# Fitting a nanobody to cyclin-dependent kinase 4 inhibitor D

A surface made of loops and helices asks a binder to do several things at once: pair with exposed backbone, cover hydrophobic side chains and accommodate charges of both signs. This site on human cyclin-dependent kinase 4 inhibitor D poses that problem to a nanobody. Every structure and binding outcome here is computed, and nothing is measured.

Target: MLLEEVRAGDRLSGAAARGDVQEVRRLLHRELVHPDALNRFGKTALQVMMFGSTAIALELLKQGASPNVQDTSGTSPVHDAARTGFLDTLKVLVEHGADVNVPDGTGALPIHLAVQEGHTAVVSFLAAESDLHRRDARGLTPLELALQRGAQDLVDILQGHMVAPL

Starting nanobody: EVQLVESGGGLVQPGGSLRLSCAASGFTFSSRFAIGWVRRAPGKGEELVAYIRTYVGSTWYADSVKGRFTISADISKNTAYLQMNSLRVEDTAVYYCARGGDYYDSGKAVGYWGQGTLVTVSS

Predicted starting complex, target first:
């Protein structure tokens, strides 16, 4: 019985996905695993990590992991952090150069996803960093999406960042 | 392709200093790869001595060399250095420059090694 190979990317991504900070550190520091090492699905650890584990994101980013990688659906780590509502992880990604103004395959910015999922703290954080005039594939801005949801707290946040008319 | 060429080894007395160089080609140090120094002493296994990830400026040292050795890189020359001070007899080894594997390669733990340079510390 032979394992044909155990990719460094499979090991790093597996540790990241299960939230094993100690194994992530060991692979990066002791085995010199590339921080963007691809697993057998062509994904990096930052793409598949347990997004609630901000320590994993920080370890990977400190070693040079690319914050802006996109999968075949156009999803980047900031899209996933925004969709899931993990603000601390989102902040760490942005602090390390993640671009919040890149659309996914549906034309959505991370802030569209945060509005859609009702993550108020994430919307508040992203509103200062995002192109609030960008339309997703439905033709909606973040504000229009918040209005469609009837989410007045999100509407108030977004309008507060759009106070400068022509 | 990827090549790593070490130089700077030699015979030195205990307490002396040497500076090892690793000239790289086939990739740039501005990339996200780790560049490290691994040594093999006679009859012993490999020991990772130090590494640098120049993209983020992080360094690491084995406890056995901490405070005595310094790793650095000159990105413009695509060259890494290991400054070895206060050398001891137990530092005698062949020193290899090594790079971590490619991000898309399957199965590799460490991707590329030089041919090594011998450091002998002897009184």

Numbering runs sequentially along each chain, without an antibody scheme. Each candidate is made from the template, the best design so far. Initially, the nanobody's first binding loop, CDR1, lies over target L32 and H34. CDR2 meets target H29 and Q63, and CDR3 runs along target H34, D36 and L38.

## The central target loop and its flanks

What follows from R to Y at position 32 with Y to P at position 103? Predicted binding is weaker, and no reliable pose emerges. In the template, binder R32 forms a salt bridge with target D36, while binder Y103 shares a backbone hydrogen bond with target L38. Tyrosine lacks the charge and proline lacks a backbone NH, so either edit could be responsible.

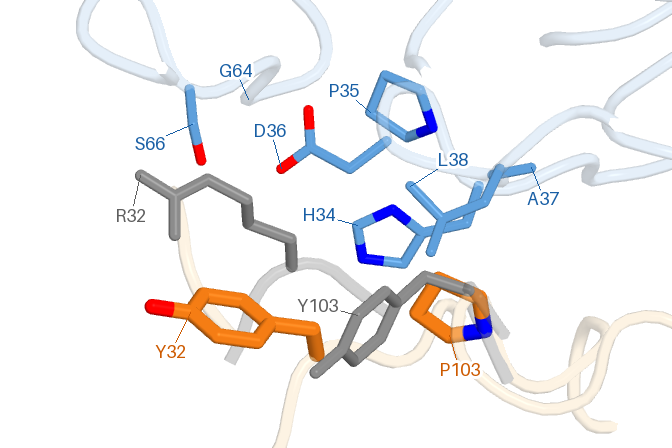
R to Y at position 32 and Y to P at position 103 near target H34, D36 and L38, with old side chains gray, new ones orange and target residues blue. Throughout, dashed lines are the polar contacts of just the one model drawn; the text counts only contacts that most of the models share.

How does R to D at position 53 fare? It brings a predicted loss, with the nanobody's placement uncertain. Binder R53, in CDR2, hydrogen-bonds to target Q63 and to the backbone of target L28 and V33. A short, negative aspartate probably cannot replace this long hydrogen-bond donor.

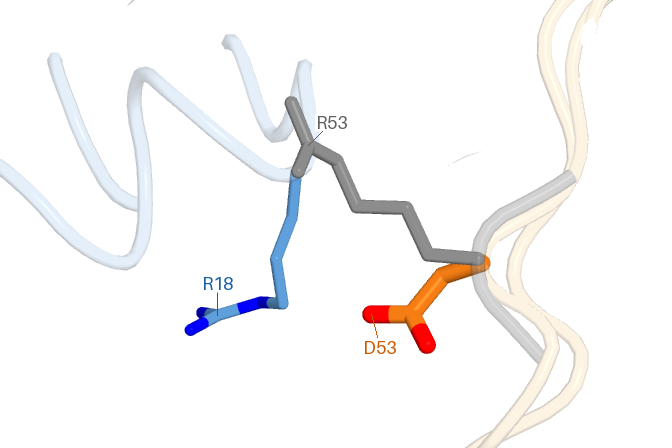
R to D at position 53 near target R18, with the old binder overlaid on the new pose.

What about A to P at position 34, Y to G at position 55, Y to S at position 103 and A to V at position 109? The modelled interaction gets weaker. Binder A34 originally rests on target L32 and binder Y103 covers target H34, D36 and L38, while the other two positions only graze the surface. Lost packing or altered loop shape may matter, but without a dependable pose the cause stays open.

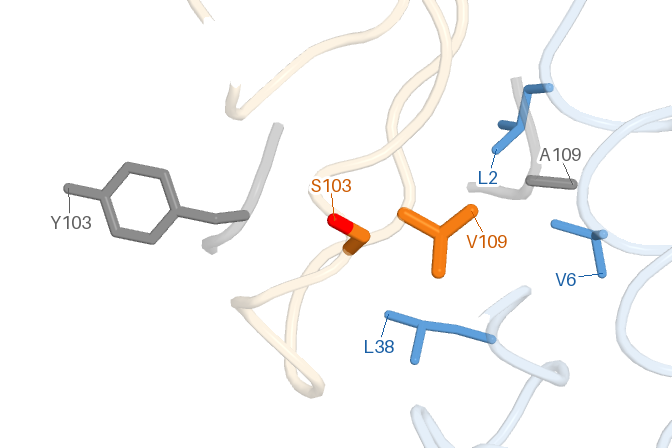
Y to S at position 103 and A to V at position 109 near target L2, V6 and L38, with the old binder overlaid on the new pose.

What comes of T to P at position 54, Y to E at position 103, S to G at position 106 and A to G at position 109? Predicted binding is about the same, so the template stays. Binder E103 covers less than tyrosine but keeps the backbone bond to target L38, which suggests some freedom in that side chain. Binder R32 loses its bonds to target D36 and S66, perhaps offset by new packing of binder K108 against target V6.

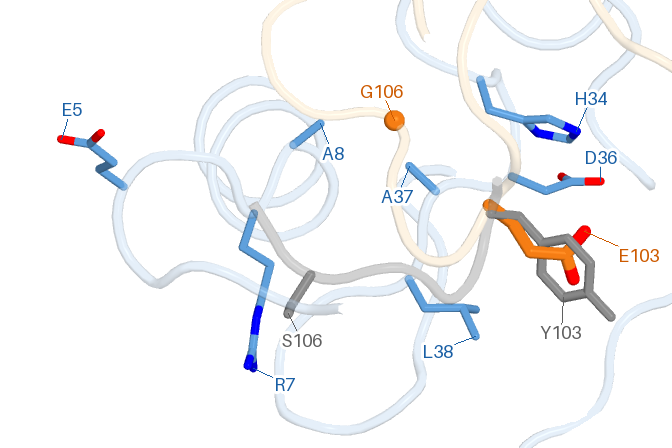
Y to E at position 103 and S to G at position 106 near target R7, H34 and L38.

What does V to K at position 110 do? The candidate shows a predicted loss and has no settled pose. Binder V110, in CDR3, only brushes target E31. Lysine might seem a natural partner for that acid, and the contacts do not explain the result.

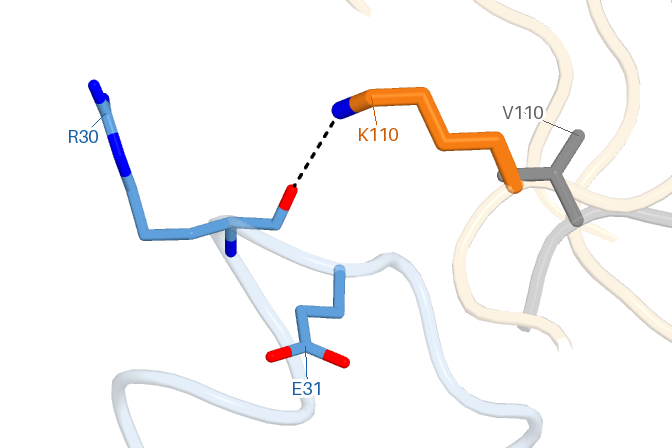
V to K at position 110 near target R30 and E31.

How do Y to I at position 103 and G to D at position 111 fare together? Predicted binding is probably weaker. The first edit removes a ring from target H34, D36 and L38, and the second alters a position with no steady contact. The new pose is too uncertain to show which matters.

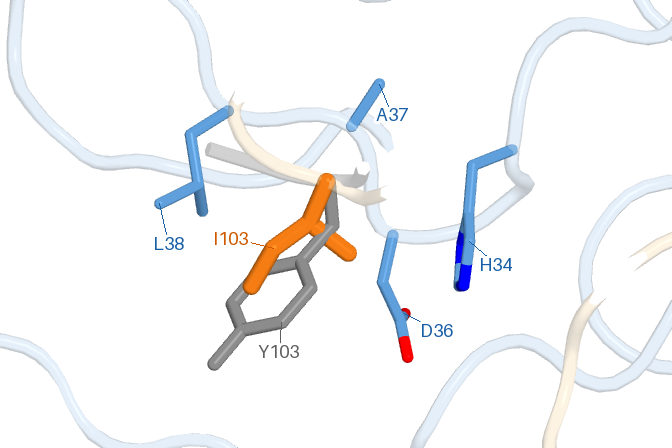
Y to I at position 103 near target H34, D36, A37 and L38.

What happens with S to H at position 58, G to N at position 101, Y to W at position 103 and S to Q at position 106? The modelled interaction gets weaker, leaving no trustworthy placement. In the template, binder S58 hydrogen-bonds to target Q63 and binder S106 lies against target R7. Every replacement is larger, so crowding is plausible, though no single edit can be blamed.

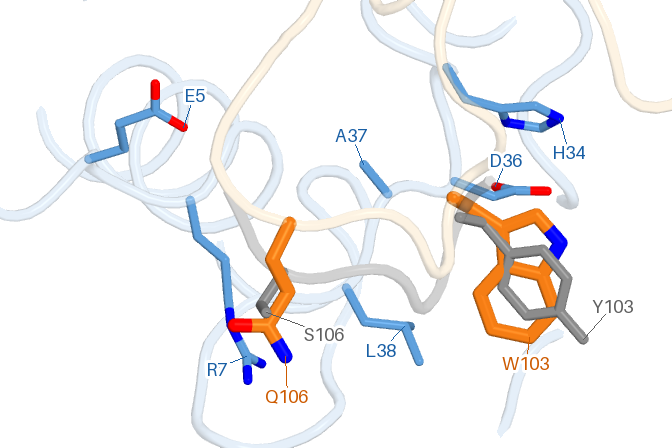
Y to W at position 103 and S to Q at position 106 near target R7, H34 and L38.

## CDR2 and CDR3 across the site

What is the effect of R to L at position 53 with V to L at position 56? Predicted binding is weaker, with the pose unresolved. Both original binder residues lean on target Q63, but arginine also supplies hydrogen bonds that leucine's side chain cannot make. As with aspartate, losing them is a likely cost, although the second edit may contribute.

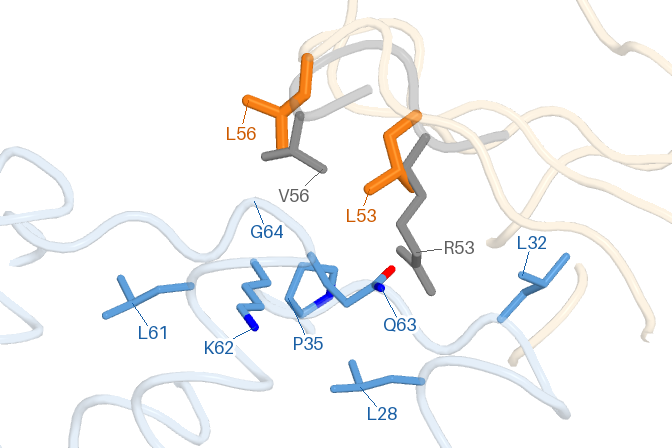
R to L at position 53 and V to L at position 56 near target L28, Q63 and G64.

What results from Y to H at position 51, S to A at position 58, D to S at position 102 and Y to I at position 103? This is a predicted gain, and all four edits enter the template. Binder H51 keeps tyrosine's contacts with target H29 and L32 and adds a hydrogen bond to the H29 backbone. Binder I103 retains the backbone bond to target L38 and extends its packing to target A37.

Meanwhile, binder A58 gives up the hydrogen bond to target Q63, binder S102 grazes target H34, and binder G107 gains bonds to target V6 and R11. A closer overall fit may explain the gain, but the credit belongs to the set.

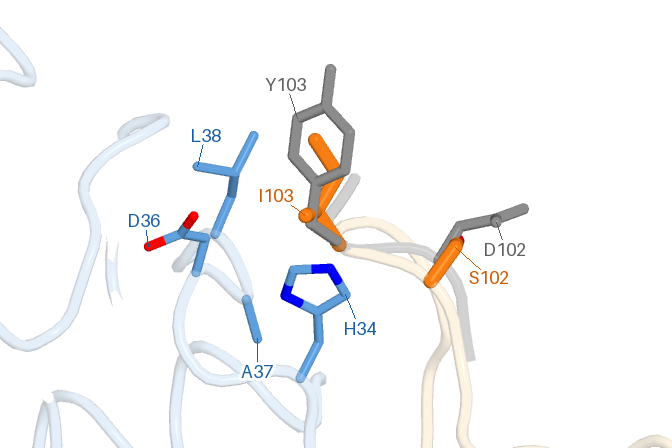
Y to I at position 103 and D to S at position 102 near target H34, D36, A37 and L38.

Where does I to L at position 103 lead? The modelled interaction is essentially unchanged, and I103 stays. Leucine loses the packing against target A37 but keeps target H34, D36 and L38, including the backbone bond. Other CDR3 contacts rearrange, and either aliphatic shape appears acceptable.

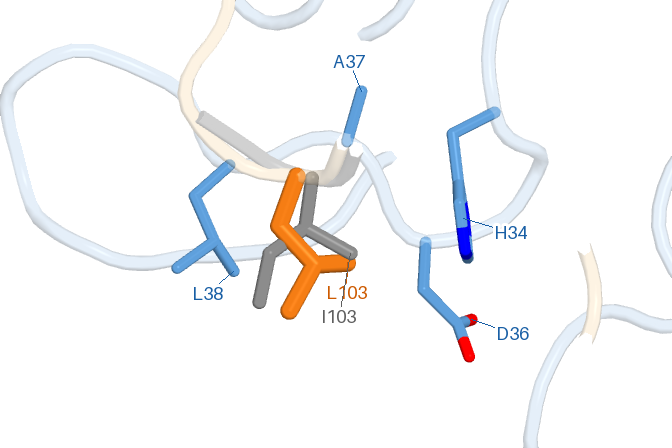
I to L at position 103 near target H34, D36, A37 and L38.

What about I to T at position 103, S to Y at position 106, K to N at position 108 and A to E at position 109? A predicted loss is likely, though not certain. Binder Y106 gains a hydrogen bond to target R7, and binder E109 a salt bridge with target R11. However, binder T103 stops packing against target L38, despite keeping the backbone bond. Added polar contacts may not repay the cost of shedding water.

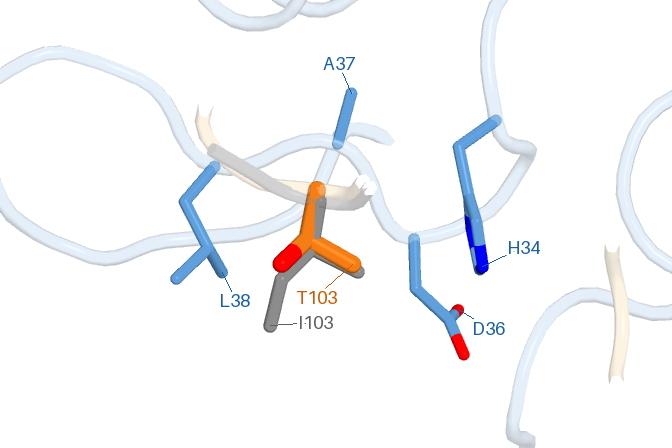
I to T at position 103 near target H34, D36, A37 and L38.

What follows from H to T at position 51, R to W at position 53, V to T at position 56 and Y to L at position 104? Predicted binding is far weaker, with no credible pose. The edits replace the binder side chains that hydrogen-bond to target L28, H29, V33 and Q63, along with a ring resting on target L38. Dismantling that CDR2 network is a plausible cause.

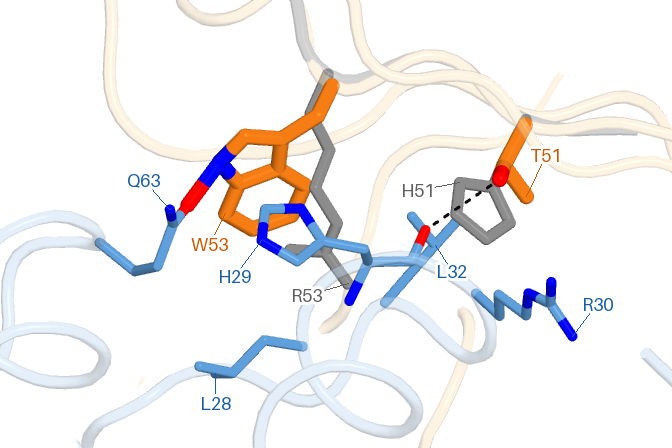
R to W at position 53 and H to T at position 51 near target L28, H29 and Q63, with the old binder overlaid on the new pose.

## Around target L32 and G64

How do A to W at position 34 and K to N at position 108 fare? They bring a large predicted loss and an undefined pose. Binder A34 sits directly against target L32, whereas binder K108 hardly reaches target R11. Tryptophan may be too bulky for the space a methyl group fills, though this candidate does not isolate it.

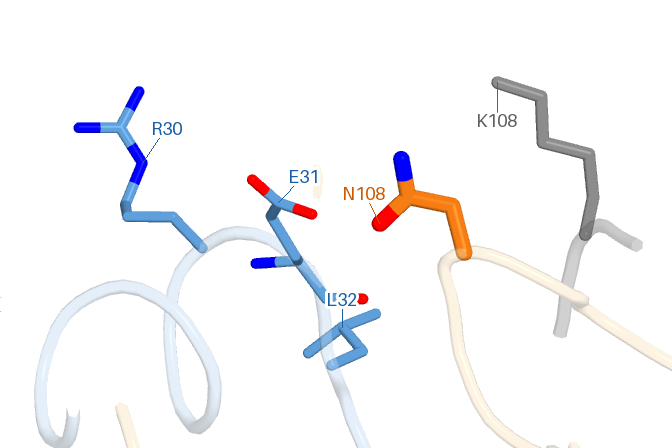
K to N at position 108 with target R30, E31 and L32, the old binder overlaid on the new pose.

What does V to E at position 56 do? The modelled interaction gets weaker. Binder V56 lies against target Q63 and G64, while glutamate keeps only G64. Binder R53 also loses its packing on target Q63, and contacts shift in the other loops. This edge seems to suit a compact nonpolar group better than an acid.

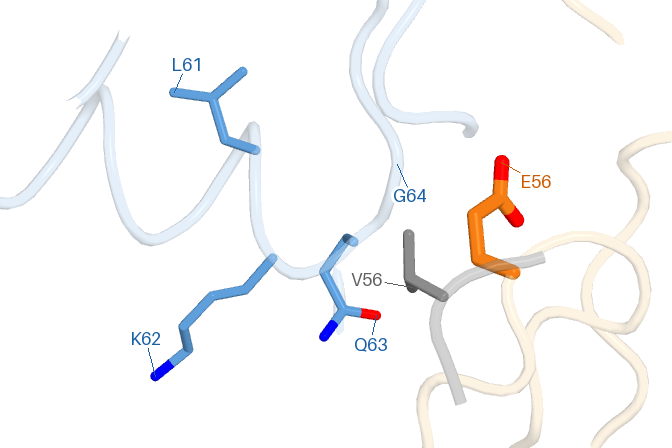
V to E at position 56 near target K62, Q63 and G64.

What comes of Y to W at position 55 with V to I at position 110? Predicted binding is stronger, and both edits join the template. Where tyrosine only skims target G64, binder W55 covers target H34, P35 and G64 and hydrogen-bonds to the G64 backbone. Binder I110 turns a glancing touch on target L32 into packing. These additions apparently outweigh packing lost by binder R32, F33 and L48, though their separate shares are unknown.

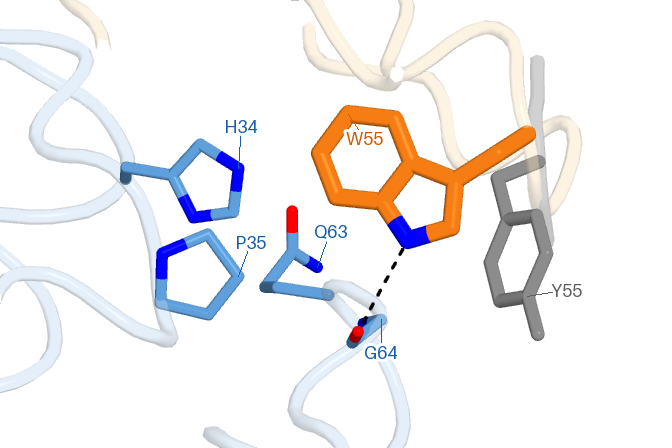
Y to W at position 55 near target H34, P35 and G64.

## The flanks of CDR3

What happens with S to T at position 102 and A to R at position 109? The modelled interaction gets much weaker. Binder position 102 still only grazes target H34. Binder R109 replaces alanine's faint contacts with packing on target E31 and a hydrogen bond to the target R30 backbone, but binder I103 loses its packing on target L38. The long arginine may shift CDR3, although the contacts hardly explain so large a loss.

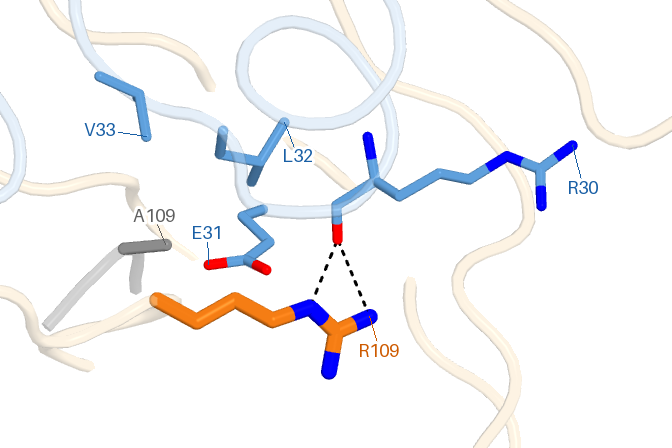
A to R at position 109 near target R30, E31, L32 and V33.

What is the effect of G to D at position 111 alone? It gives a predicted gain and is carried forward. Neither residue makes steady contact with the target, so an indirect effect on loop shape or charge is only a guess. The same edit accompanies a probable predicted loss when paired with I103 in the starting nanobody, which suggests that the surrounding sequence matters.

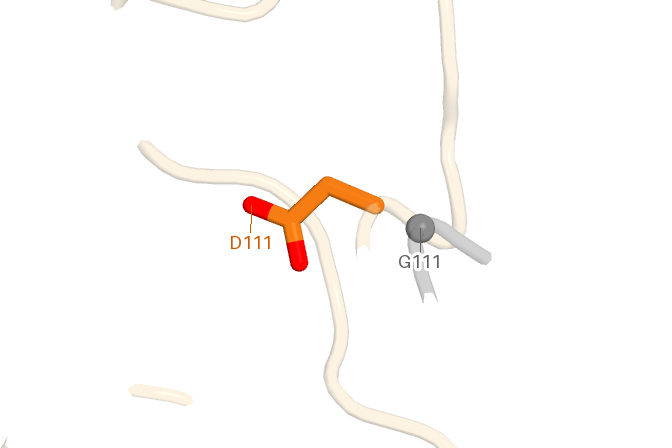
G to D at position 111, with no target residue close enough to be drawn.

## The whole interface

That last candidate is the best overall, with predicted binding far stronger than at the start and a confidently modelled interface. It carries the new binder residues H51, W55, A58, S102, I103, I110 and D111.

Final nanobody: EVQLVESGGGLVQPGGSLRLSCAASGFTFSSRFAIGWVRRAPGKGEELVAHIRTWVGATWYADSVKGRFTISADISKNTAYLQMNSLRVEDTAVYYCARGGSIYDSGKAIDYWGQGTLVTVSS

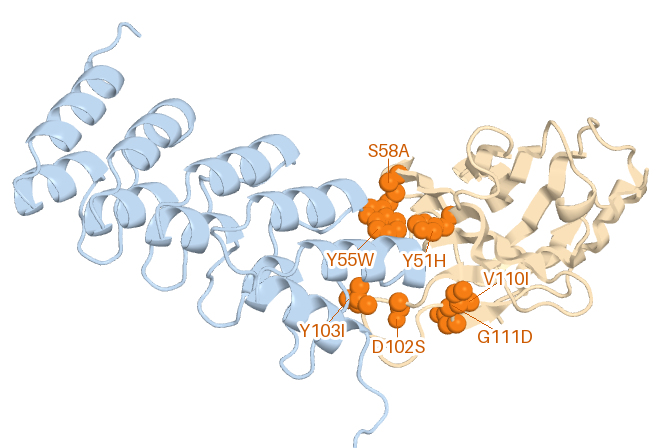
The final complex, with the target pale blue, the binder pale orange and side chains that differ from the start as orange spheres.

The predictions favor a binder that hydrogen-bonds to this target's exposed backbone and packs around those bonds. In CDR2, that means histidine at position 51 for target H29, arginine at 53 for target L28, V33 and Q63, tryptophan at 55 over target H34, P35 and G64, and compact valine at 56. Binder W60 covers target H29 and R30, though no alternative is tested.

In CDR1, the favored designs keep R32 paired with target D36 and small A34 against target L32. In CDR3, isoleucine or leucine at position 103 combines packing with a backbone bond to target L38, and aspartate at 111 helps in the final setting.

The predictions argue against replacing binder R53 or introducing glutamate at 56 or lysine at 110. Combined edits also cast doubt on bulk at binder position 34 and arginine at 109. Extra contacts at the edge offer no assurance of stronger predicted binding, particularly when packing on target L38 is lost.